# A helical minibinder on a lipocalin-like sheet

The starting design is a 78-residue minibinder that lays its third and fourth helices across the strands and adjoining loops of its target, a lipocalin-like domain-containing protein from Tannerella. Every structure and outcome here is computed, and none has been confirmed by experiment.

Target: MKRSLRDLVLAAACLWGCAACSDDMADRLKGKWQLQTVEADGAAQRVDTVWYNFQSESLFMYQIYQPATGRYVYTYGYKTQPDDRTLRLQLANYTLRVEQFLPFTDWSSGVRTFRVVHVDSRRLQLESDGRRYSFLKF

Starting binder: DEEFESDEFSEELKEVLKEIYKLFKEKGKEEEFRKMVAALKAGNKREALDRLMEFFRENGISQYEAMYLMFALDDALQ

A model of the two together, with the target as the first chain:
Amino acid sequence: MKRSLRDLVLAAACLWGCAACSDDMADRLKGKWQLQTVEADGAAQRVDTVWYNFQSESLFMYQIYQPATGRYVYTYGYKTQPDDRTLRLQLANYTLRVEQFLPFTDWSSGVRTFRVVHVDSRRLQLESDGRRYSFLKF
Amino acid sequence: DEEFESDEFSEELKEVLKEIYKLFKEKGKEEEFRKMVAALKAGNKREALDRLMEFFRENGISQYEAMYLMFALDDALQ
């Protein structure tokens, strides 16, 4: 009844493999992503004034350029991945409270859950509330 | 003051905390820094990040420096 070194190695490899799967999508999400299009109701709209920035594991930054003022607004938020296809983003209060930041966005509340449709080294596609968001790595 | 140093903190975390401490000290907010570090020592990562965001907001830290430090701290806490 002695456990072999092989069993121990297999258990470690399994844990490593599971962590690698989770880390693989989290690693691929890392970066600054510029929105390109939003598809909704059968139509695509070009939007290139918005960035989602995932440069760490549990934080993101939401940045928006306002052409009318020539200024950026931005805030931080918290990022979690409830599973390997789901991205939950929760806005934090920063220079603007969440309710003051939301009018610059197309979000209906300070929390949004996205399905990760696609992510690679250059492209990110998210879906939420019948809208599909296509980003390029910035 | 070296109270924020801990053998449990990685070298990367210690370096980031030194940079952050400098800002808190320059703004006379050393007590708020200690609260942030206490949160880290208690394993309350979100509380520590929330406190850092509050500090940056209340003391007008530039977007570039705040962003660098926020992400650097989050990475150092991995």

Helix 3 of the binder runs from target Tyr78 to the loop bearing Tyr94 and Thr95. Helix 4 covers target Leu59, Met61, Tyr74 and Tyr76, and brings binder Asp74 to the target's Ser56–Ser58 loop. Each trial edits the parent, the best design so far, and its edits carry forward only if they improve on it.

## Trial 1: Leu49Lys and Arg57Ala

In helix 3, binder Leu49 rests against target Leu59 and Tyr78, and binder Arg57 against target Tyr94 and Thr95. Predicted affinity after these edits stands far below the parent's, and no reliable pose emerges. Placing lysine's charge on a nonpolar patch is a plausible cause, although the two edits cannot be separated.

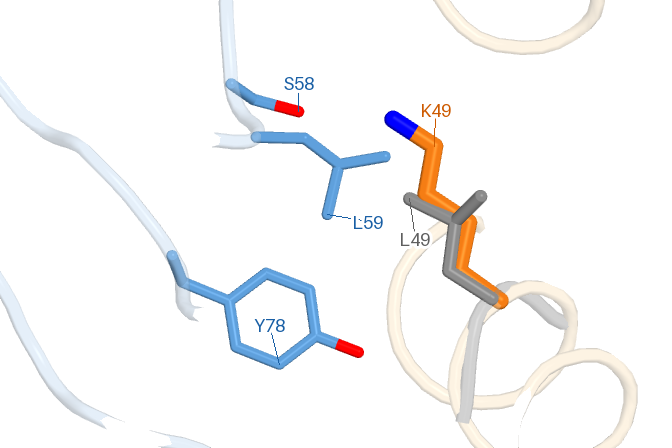
Leu49Lys laid onto the parent's pose, with the old side chain gray, the new one orange, and target Ser58, Leu59 and Tyr78 blue. The close-ups each come from a single predicted structure, whose polar contacts are dashed; the description keeps to bonds found in a majority of the models.

## Trial 2: Met67Phe

Binder Met67, in helix 4, touches target Met61 and makes a backbone hydrogen bond with target Tyr76. For this binder, phenylalanine is predicted to be binding-neutral, so the parent stays. The ring keeps both contacts and reaches target Asn53 and Gln55, while binder Asp75 leaves target Ser56. The site seems to have room for extra bulk without rewarding it.

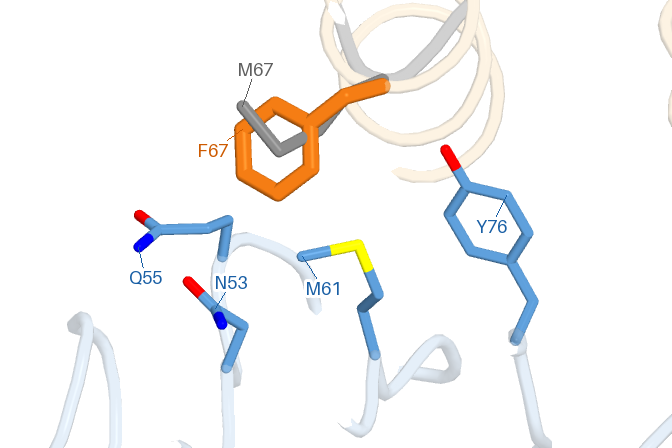
Met67Phe beside target Asn53, Gln55, Met61 and Tyr76, with the parent laid onto the new pose.

## Trial 3: Asp50Arg and Met53Arg

On helix 3, binder Asp50 hydrogen-bonds to target Tyr78, and binder Met53 nestles among target Tyr76, Tyr78, Ala92 and Tyr94. Per the model, the arginines probably impair recognition severely. The binder can no longer be placed with confidence, perhaps because long, charged side chains suit this largely aromatic surface poorly.

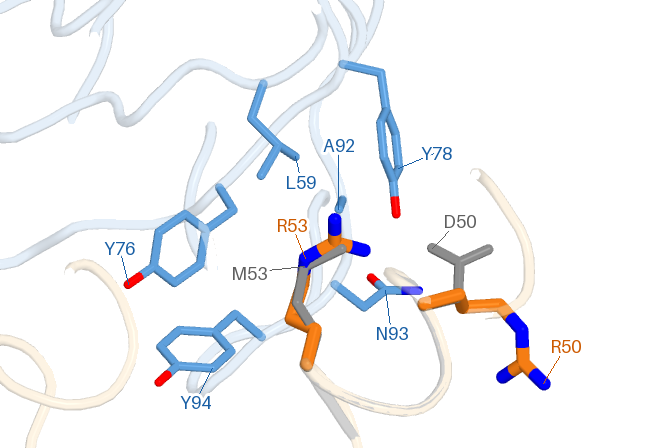
Met53Arg and Asp50Arg laid onto the parent's pose near target Tyr76, Tyr78, Ala92 and Tyr94.

## Trial 4: Asp50Asn

This edit removes the charge of binder Asp50, the partner of target Tyr78, while preserving its shape. Computed affinity stands about level with the parent's, and aspartate stays. Asparagine keeps the hydrogen bond, suggesting that the charge is dispensable. Elsewhere, binder Arg46 comes near the like charge of target Arg88.

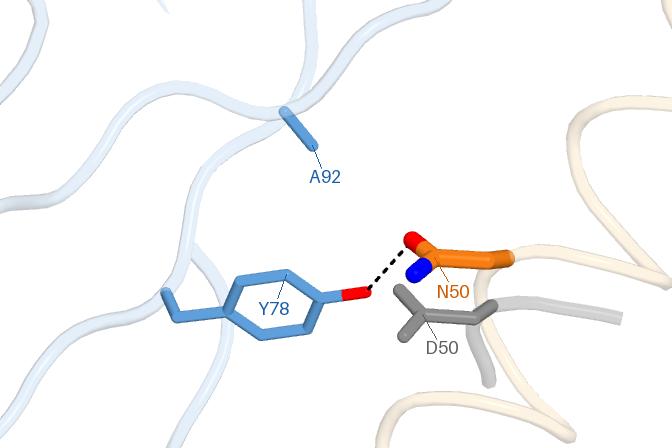
Asp50Asn beside target Tyr78 and Ala92.

## Trial 5: Arg46Thr and Asp50Leu

Binder Arg46, also in helix 3, leans on target Tyr78, the tyrosine to which binder Asp50 hydrogen-bonds. Replacing both is predicted to hinder binding greatly, leaving no dependable pose. Leucine's side chain cannot hydrogen-bond and threonine has less reach than arginine, so either edit could loosen the hold on that tyrosine.

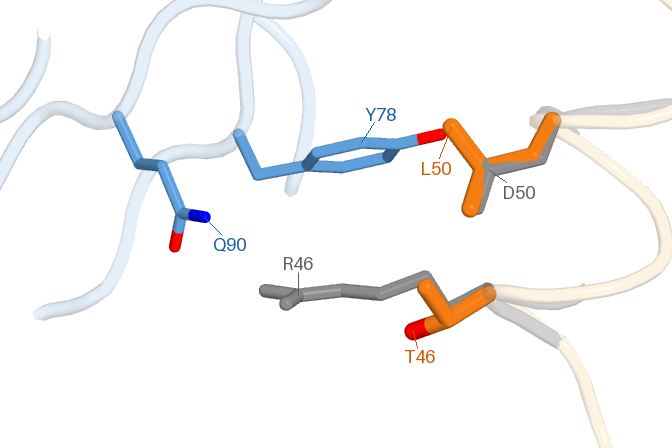
Arg46Thr and Asp50Leu laid onto the parent's pose near target Tyr78 and Gln90.

## Trial 6: Arg57Ile

Binder Arg57 lies along target Tyr94 and Thr95. Per the model, isoleucine here probably impairs recognition, and the pose becomes uncertain. Isoleucine branches close to the backbone and may adapt to the target's loop less readily than flexible arginine.

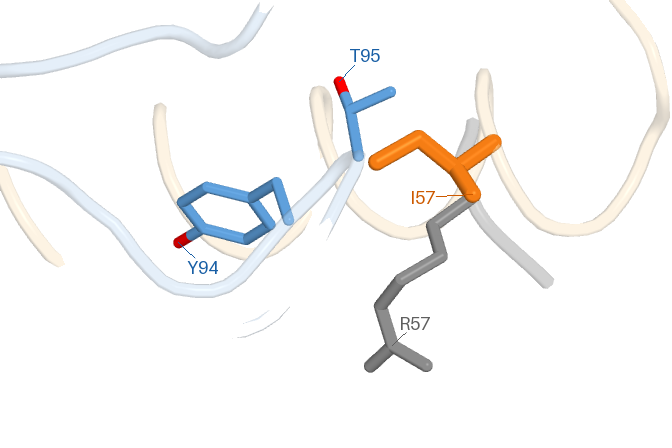
Arg57Ile beside target Tyr94 and Thr95.

## Trial 7: Arg57Gly

The same binder arginine now loses the whole side chain that meets target Tyr94 and Thr95. Predicted affinity stands above the parent's, and this variant becomes the parent. Gly57 only grazes those residues, and binder Met53 loses contact with target Tyr94. The contacts do not explain the gain, though relief of crowding at the loop is possible.

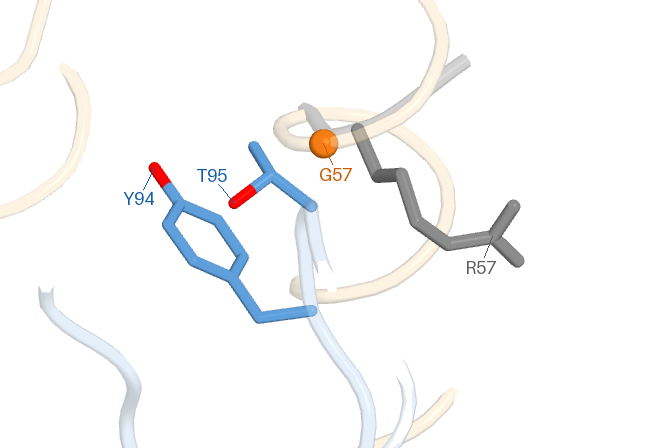
Arg57Gly beside target Tyr94 and Thr95.

## Trial 8: Asp50Glu and Tyr64Asp

In this parent, binder Asp50 lies against target Tyr78 with side-chain and backbone hydrogen bonds, while binder Tyr64, in helix 4, has no lasting target contact. The pair of edits is modelled as binding-neutral and is not kept.

Glu50 retains a hydrogen bond to the tyrosine. Binder Arg46 gains one to target Gln90, and binder Met53 and Phe71 reach target Tyr94 and Phe60, respectively, but binder Leu49 leaves target Tyr78. Gains and losses may cancel.

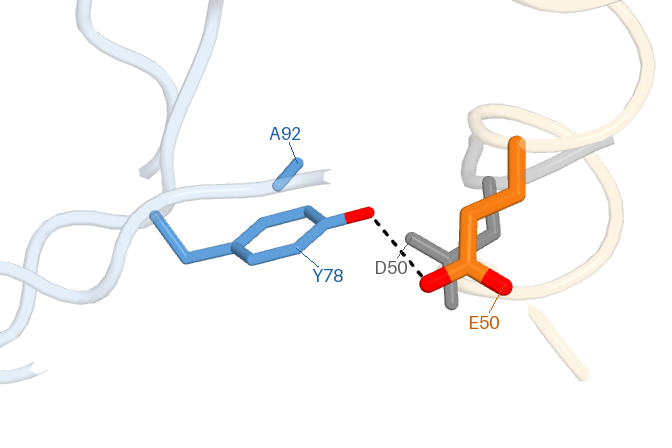
Asp50Glu beside target Tyr78 and Ala92.

## Trial 9: Gln63Ile and Ala66Ser

In helix 4, binder Gln63 touches target Tyr74, and binder Ala66 just brushes target Tyr76 and Tyr94. Per the model, these edits probably enhance recognition, and both carry forward.

Ile63 spans target Met61 and Tyr74, and Ser66 hydrogen-bonds to target Tyr76. Binder Met67 and Phe71 add contacts with target Tyr76 and Met61, respectively. Better nonpolar coverage and a well-placed hydroxyl may both contribute.

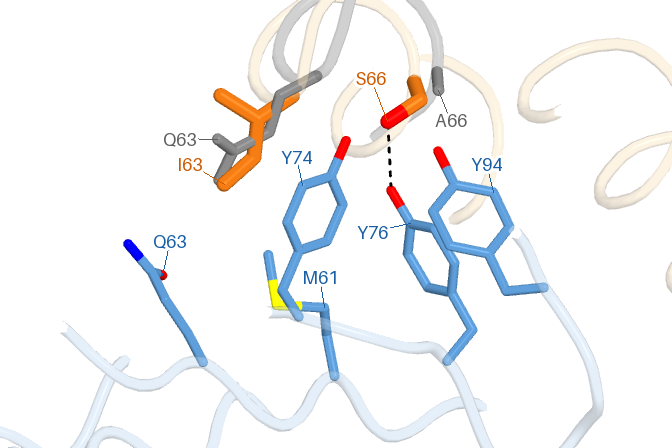
Binder edits Gln63Ile and Ala66Ser beside target Met61, Tyr74, Tyr76 and Tyr94.

## Trial 10: Met53Arg and Asp74His

Binder Met53 sits among target Tyr76, Tyr78 and Ala92. Binder Asp74 hydrogen-bonds to target Ser56 and to the target backbone from Glu57 to Leu59. Expected affinity after the edits falls far below the parent's, with no trustworthy pose. Histidine probably cannot reproduce a carboxylate's grip on backbone amides, but the arginine could also account for the loss.

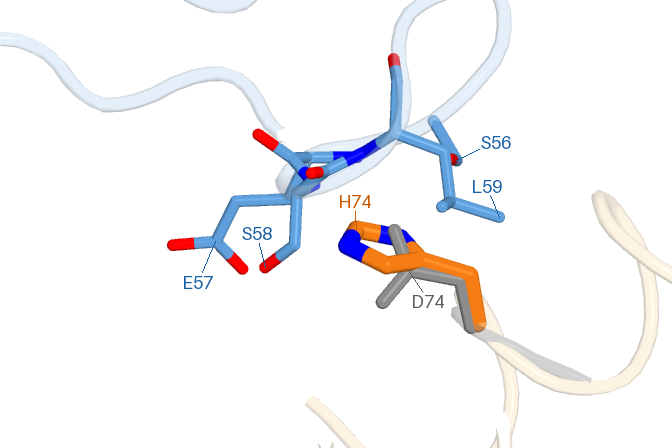
Asp74His laid onto the parent's pose near target Ser56, Glu57, Ser58 and Leu59.

## Trial 11: Asp50Phe and Met53Tyr

Aromatic rings replace binder Asp50 and Met53, which both engage target Tyr78. For this binder, the pair is predicted to hinder binding greatly, and no clear docking arrangement remains. A tyrosine-rich surface need not welcome more rings: these may crowd it, and phenylalanine also forfeits the side-chain hydrogen bond.

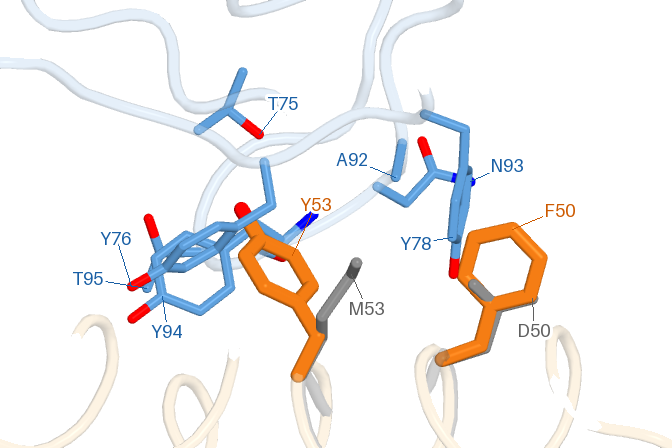
Met53Tyr and Asp50Phe laid onto the parent's pose near target Tyr76, Tyr78, Ala92 and Tyr94.

## Trial 12: Met70Lys

Binder Met70, in helix 4, covers target Leu59 and Tyr76. Per the model, lysine probably impairs recognition severely, and the complex loses its well-defined pose. Both side chains are long and flexible, so the likely cost is burying a charge on a nonpolar surface.

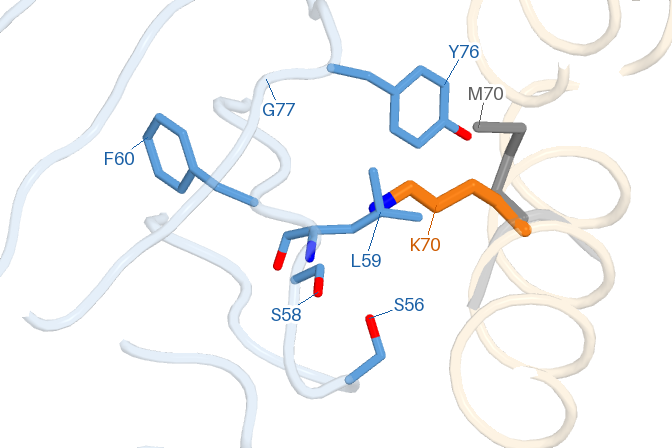
Met70Lys laid onto the parent's pose near target Leu59, Phe60 and Tyr76.

## Trial 13: Leu49Phe and Ser66Ala

Binder Leu49 touches target Leu59 and Tyr78, while binder Ser66 hydrogen-bonds to target Tyr76. Modelled affinity after these edits stands below the parent's.

Phe49 keeps leucine's partners, but Ala66 gives up the hydrogen bond. Despite new backbone hydrogen bonds at binder Asp50 and Ile63, binder Met70 leaves target Leu59, binder Asp74 loses its bond to that residue's backbone, and binder Phe71 leaves target Met61. The larger ring, the missing hydroxyl or both may unsettle helix 4.

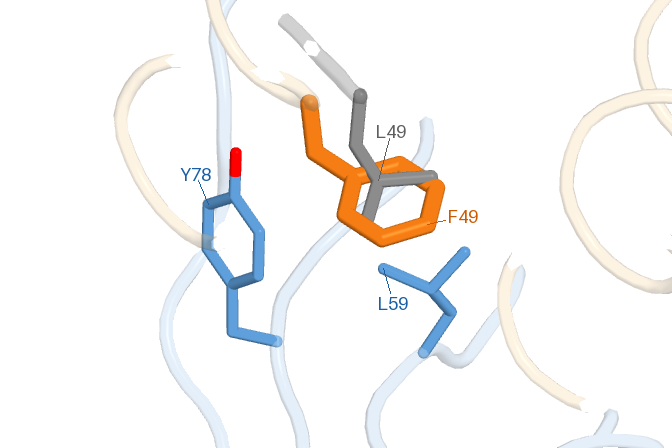
Leu49Phe beside target Leu59 and Tyr78.

## Trial 14: Lys22Glu

Binder Lys22, in helix 1, makes no persistent contact with the target. Reversing its charge is predicted to be binding-neutral, and the edit is not kept. Glutamate finds no partner either, as expected away from the interface.

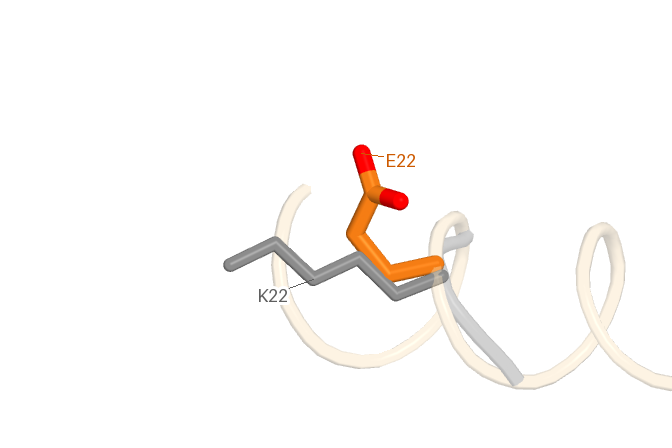
Lys22Glu, with no target residue near enough to draw.

## Trial 15: Met53Arg and Asp74Ala

Binder Met53 contacts target Tyr76, Tyr78 and Ala92, and binder Asp74 holds the target's Ser56–Leu59 segment. Per the model, these edits probably weaken recognition sharply, and the binder finds no convincing seat. Alanine has no side-chain hydrogen bonds to offer. Every pair containing Met53Arg has fared badly, which casts suspicion on the arginine without isolating its effect.

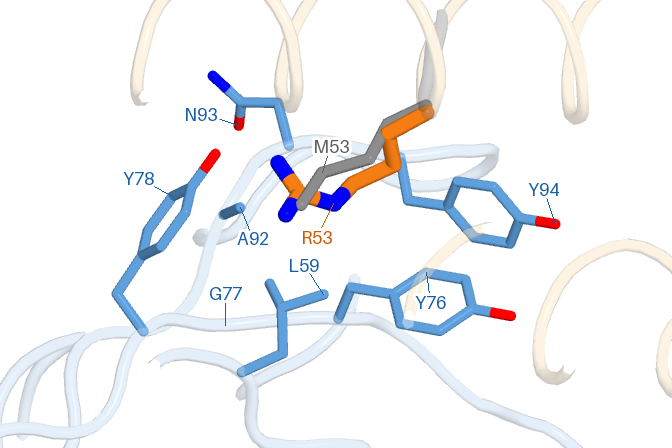
Met53Arg laid onto the parent's pose near target Tyr76, Tyr78, Ala92 and Tyr94.

## Trial 16: Gly57Glu and Ile63Asp

Binder Gly57 skims target Tyr94 and Thr95, and binder Ile63 covers target Met61 and Tyr74. Predicted affinity with both acids stands far below the parent's.

Glu57 now presses on the loop, and binder Met53 regains target Tyr94. Asp63 touches and hydrogen-bonds to target Tyr74 but abandons target Met61. Binder Ser66 loses its bond to target Tyr76, and binder Leu49 leaves target Leu59. The new contacts apparently fail to repay these losses, though neither edit can be blamed alone.

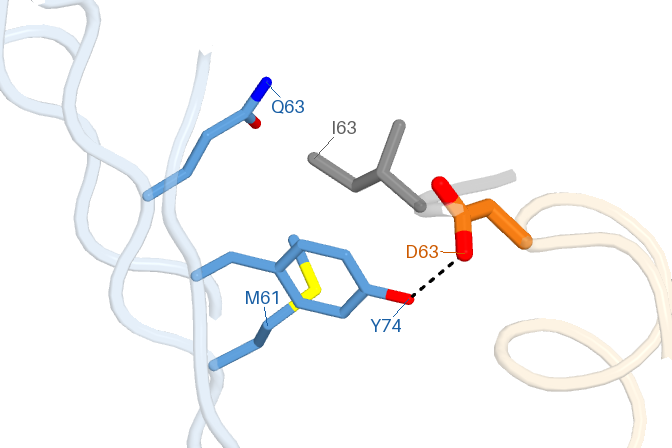
Binder edit Ile63Asp beside target Met61, Gln63 and Tyr74.

## Trial 17: Lys45Ser and Asp74Asn

Binder Lys45, in helix 3, hydrogen-bonds to target Ser58, in the loop that binder Asp74 holds. Together the edits are expected to hinder binding greatly, and the pose is unresolved. Asparagine trades an acceptor oxygen for a donor group, which may suit the backbone amides poorly, while serine may be too short to replace lysine's bond.

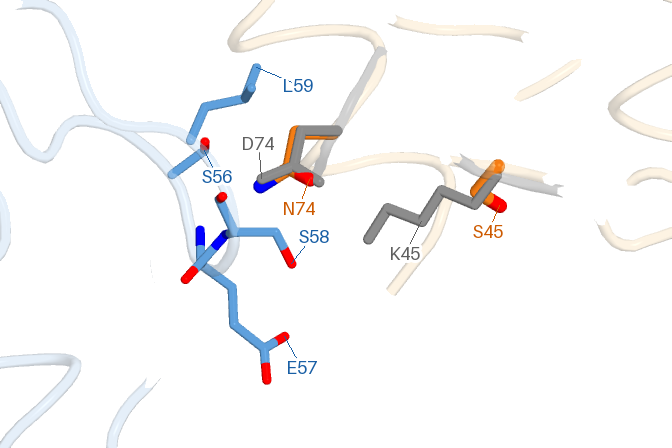
Asp74Asn and Lys45Ser laid onto the parent's pose near target Ser56, Glu57, Ser58 and Leu59.

## Trial 18: Asp50Glu and Met67Val

Binder Asp50 hydrogen-bonds to target Tyr78. Binder Met67 touches target Met61 and Tyr76, with a backbone hydrogen bond to the latter. Per the model, the edits probably enhance recognition, and both are kept.

Glu50 both bonds to and lies against target Tyr78, while Val67 touches only target Met61. Binder Met53 regains target Tyr94 and binder Asp75 forms a salt bridge with target Lys30, although binder Leu49 leaves target Tyr78. The helices may seat better with this pair. Asp50Glu appeared in a neutral pair earlier, but on a different parent, so the credit cannot be assigned to valine.

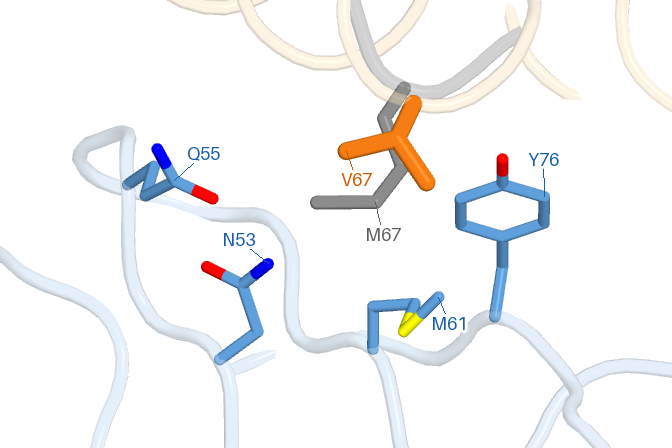
Met67Val beside target Asn53, Gln55, Met61 and Tyr76.

## The resulting design

The best design comes from trial 18 and carries Asp50Glu, Arg57Gly, Gln63Ile, Ala66Ser and Met67Val. Its predicted binding is far better than that of the starting design, and its interface is modelled with confidence.

Final binder: DEEFESDEFSEELKEVLKEIYKLFKEKGKEEEFRKMVAALKAGNKREALERLMEFFGENGISIYESVYLMFALDDALQ

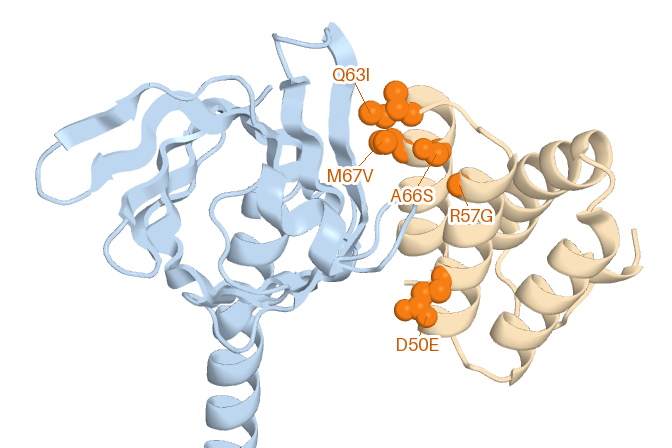
The final complex, with the target pale blue, the binder pale orange and the side chains that differ from the start as orange spheres.

## What this target wants

The predictions favor nonpolar coverage of the target's strands: binder Met53 at target Tyr76 and nearby Tyr94, binder Met70 at target Leu59 and Tyr76, and binder Ile63, Val67 and Phe71 around target Met61. Binder position 67 accepts nonpolar side chains of varied size. At binder position 57, glycine is favored over arginine, and arginine over isoleucine.

Around that core, the favored design supplies hydrogen-bond partners: Glu50 for target Tyr78, Ser66 for target Tyr76, and Asp74 for the target's Ser56–Leu59 segment, with binder Asp75 pairing with target Lys30. At binder position 50, hydrogen bonding appears to matter more than negative charge.

The clearest predicted liability is lysine at binder position 70. On the less direct evidence of paired edits, the predictions also disfavor lysine at binder position 49, arginine or nonpolar residues at 50, arginine or tyrosine at 53, aspartate at 63, and loss of the carboxylate at 74.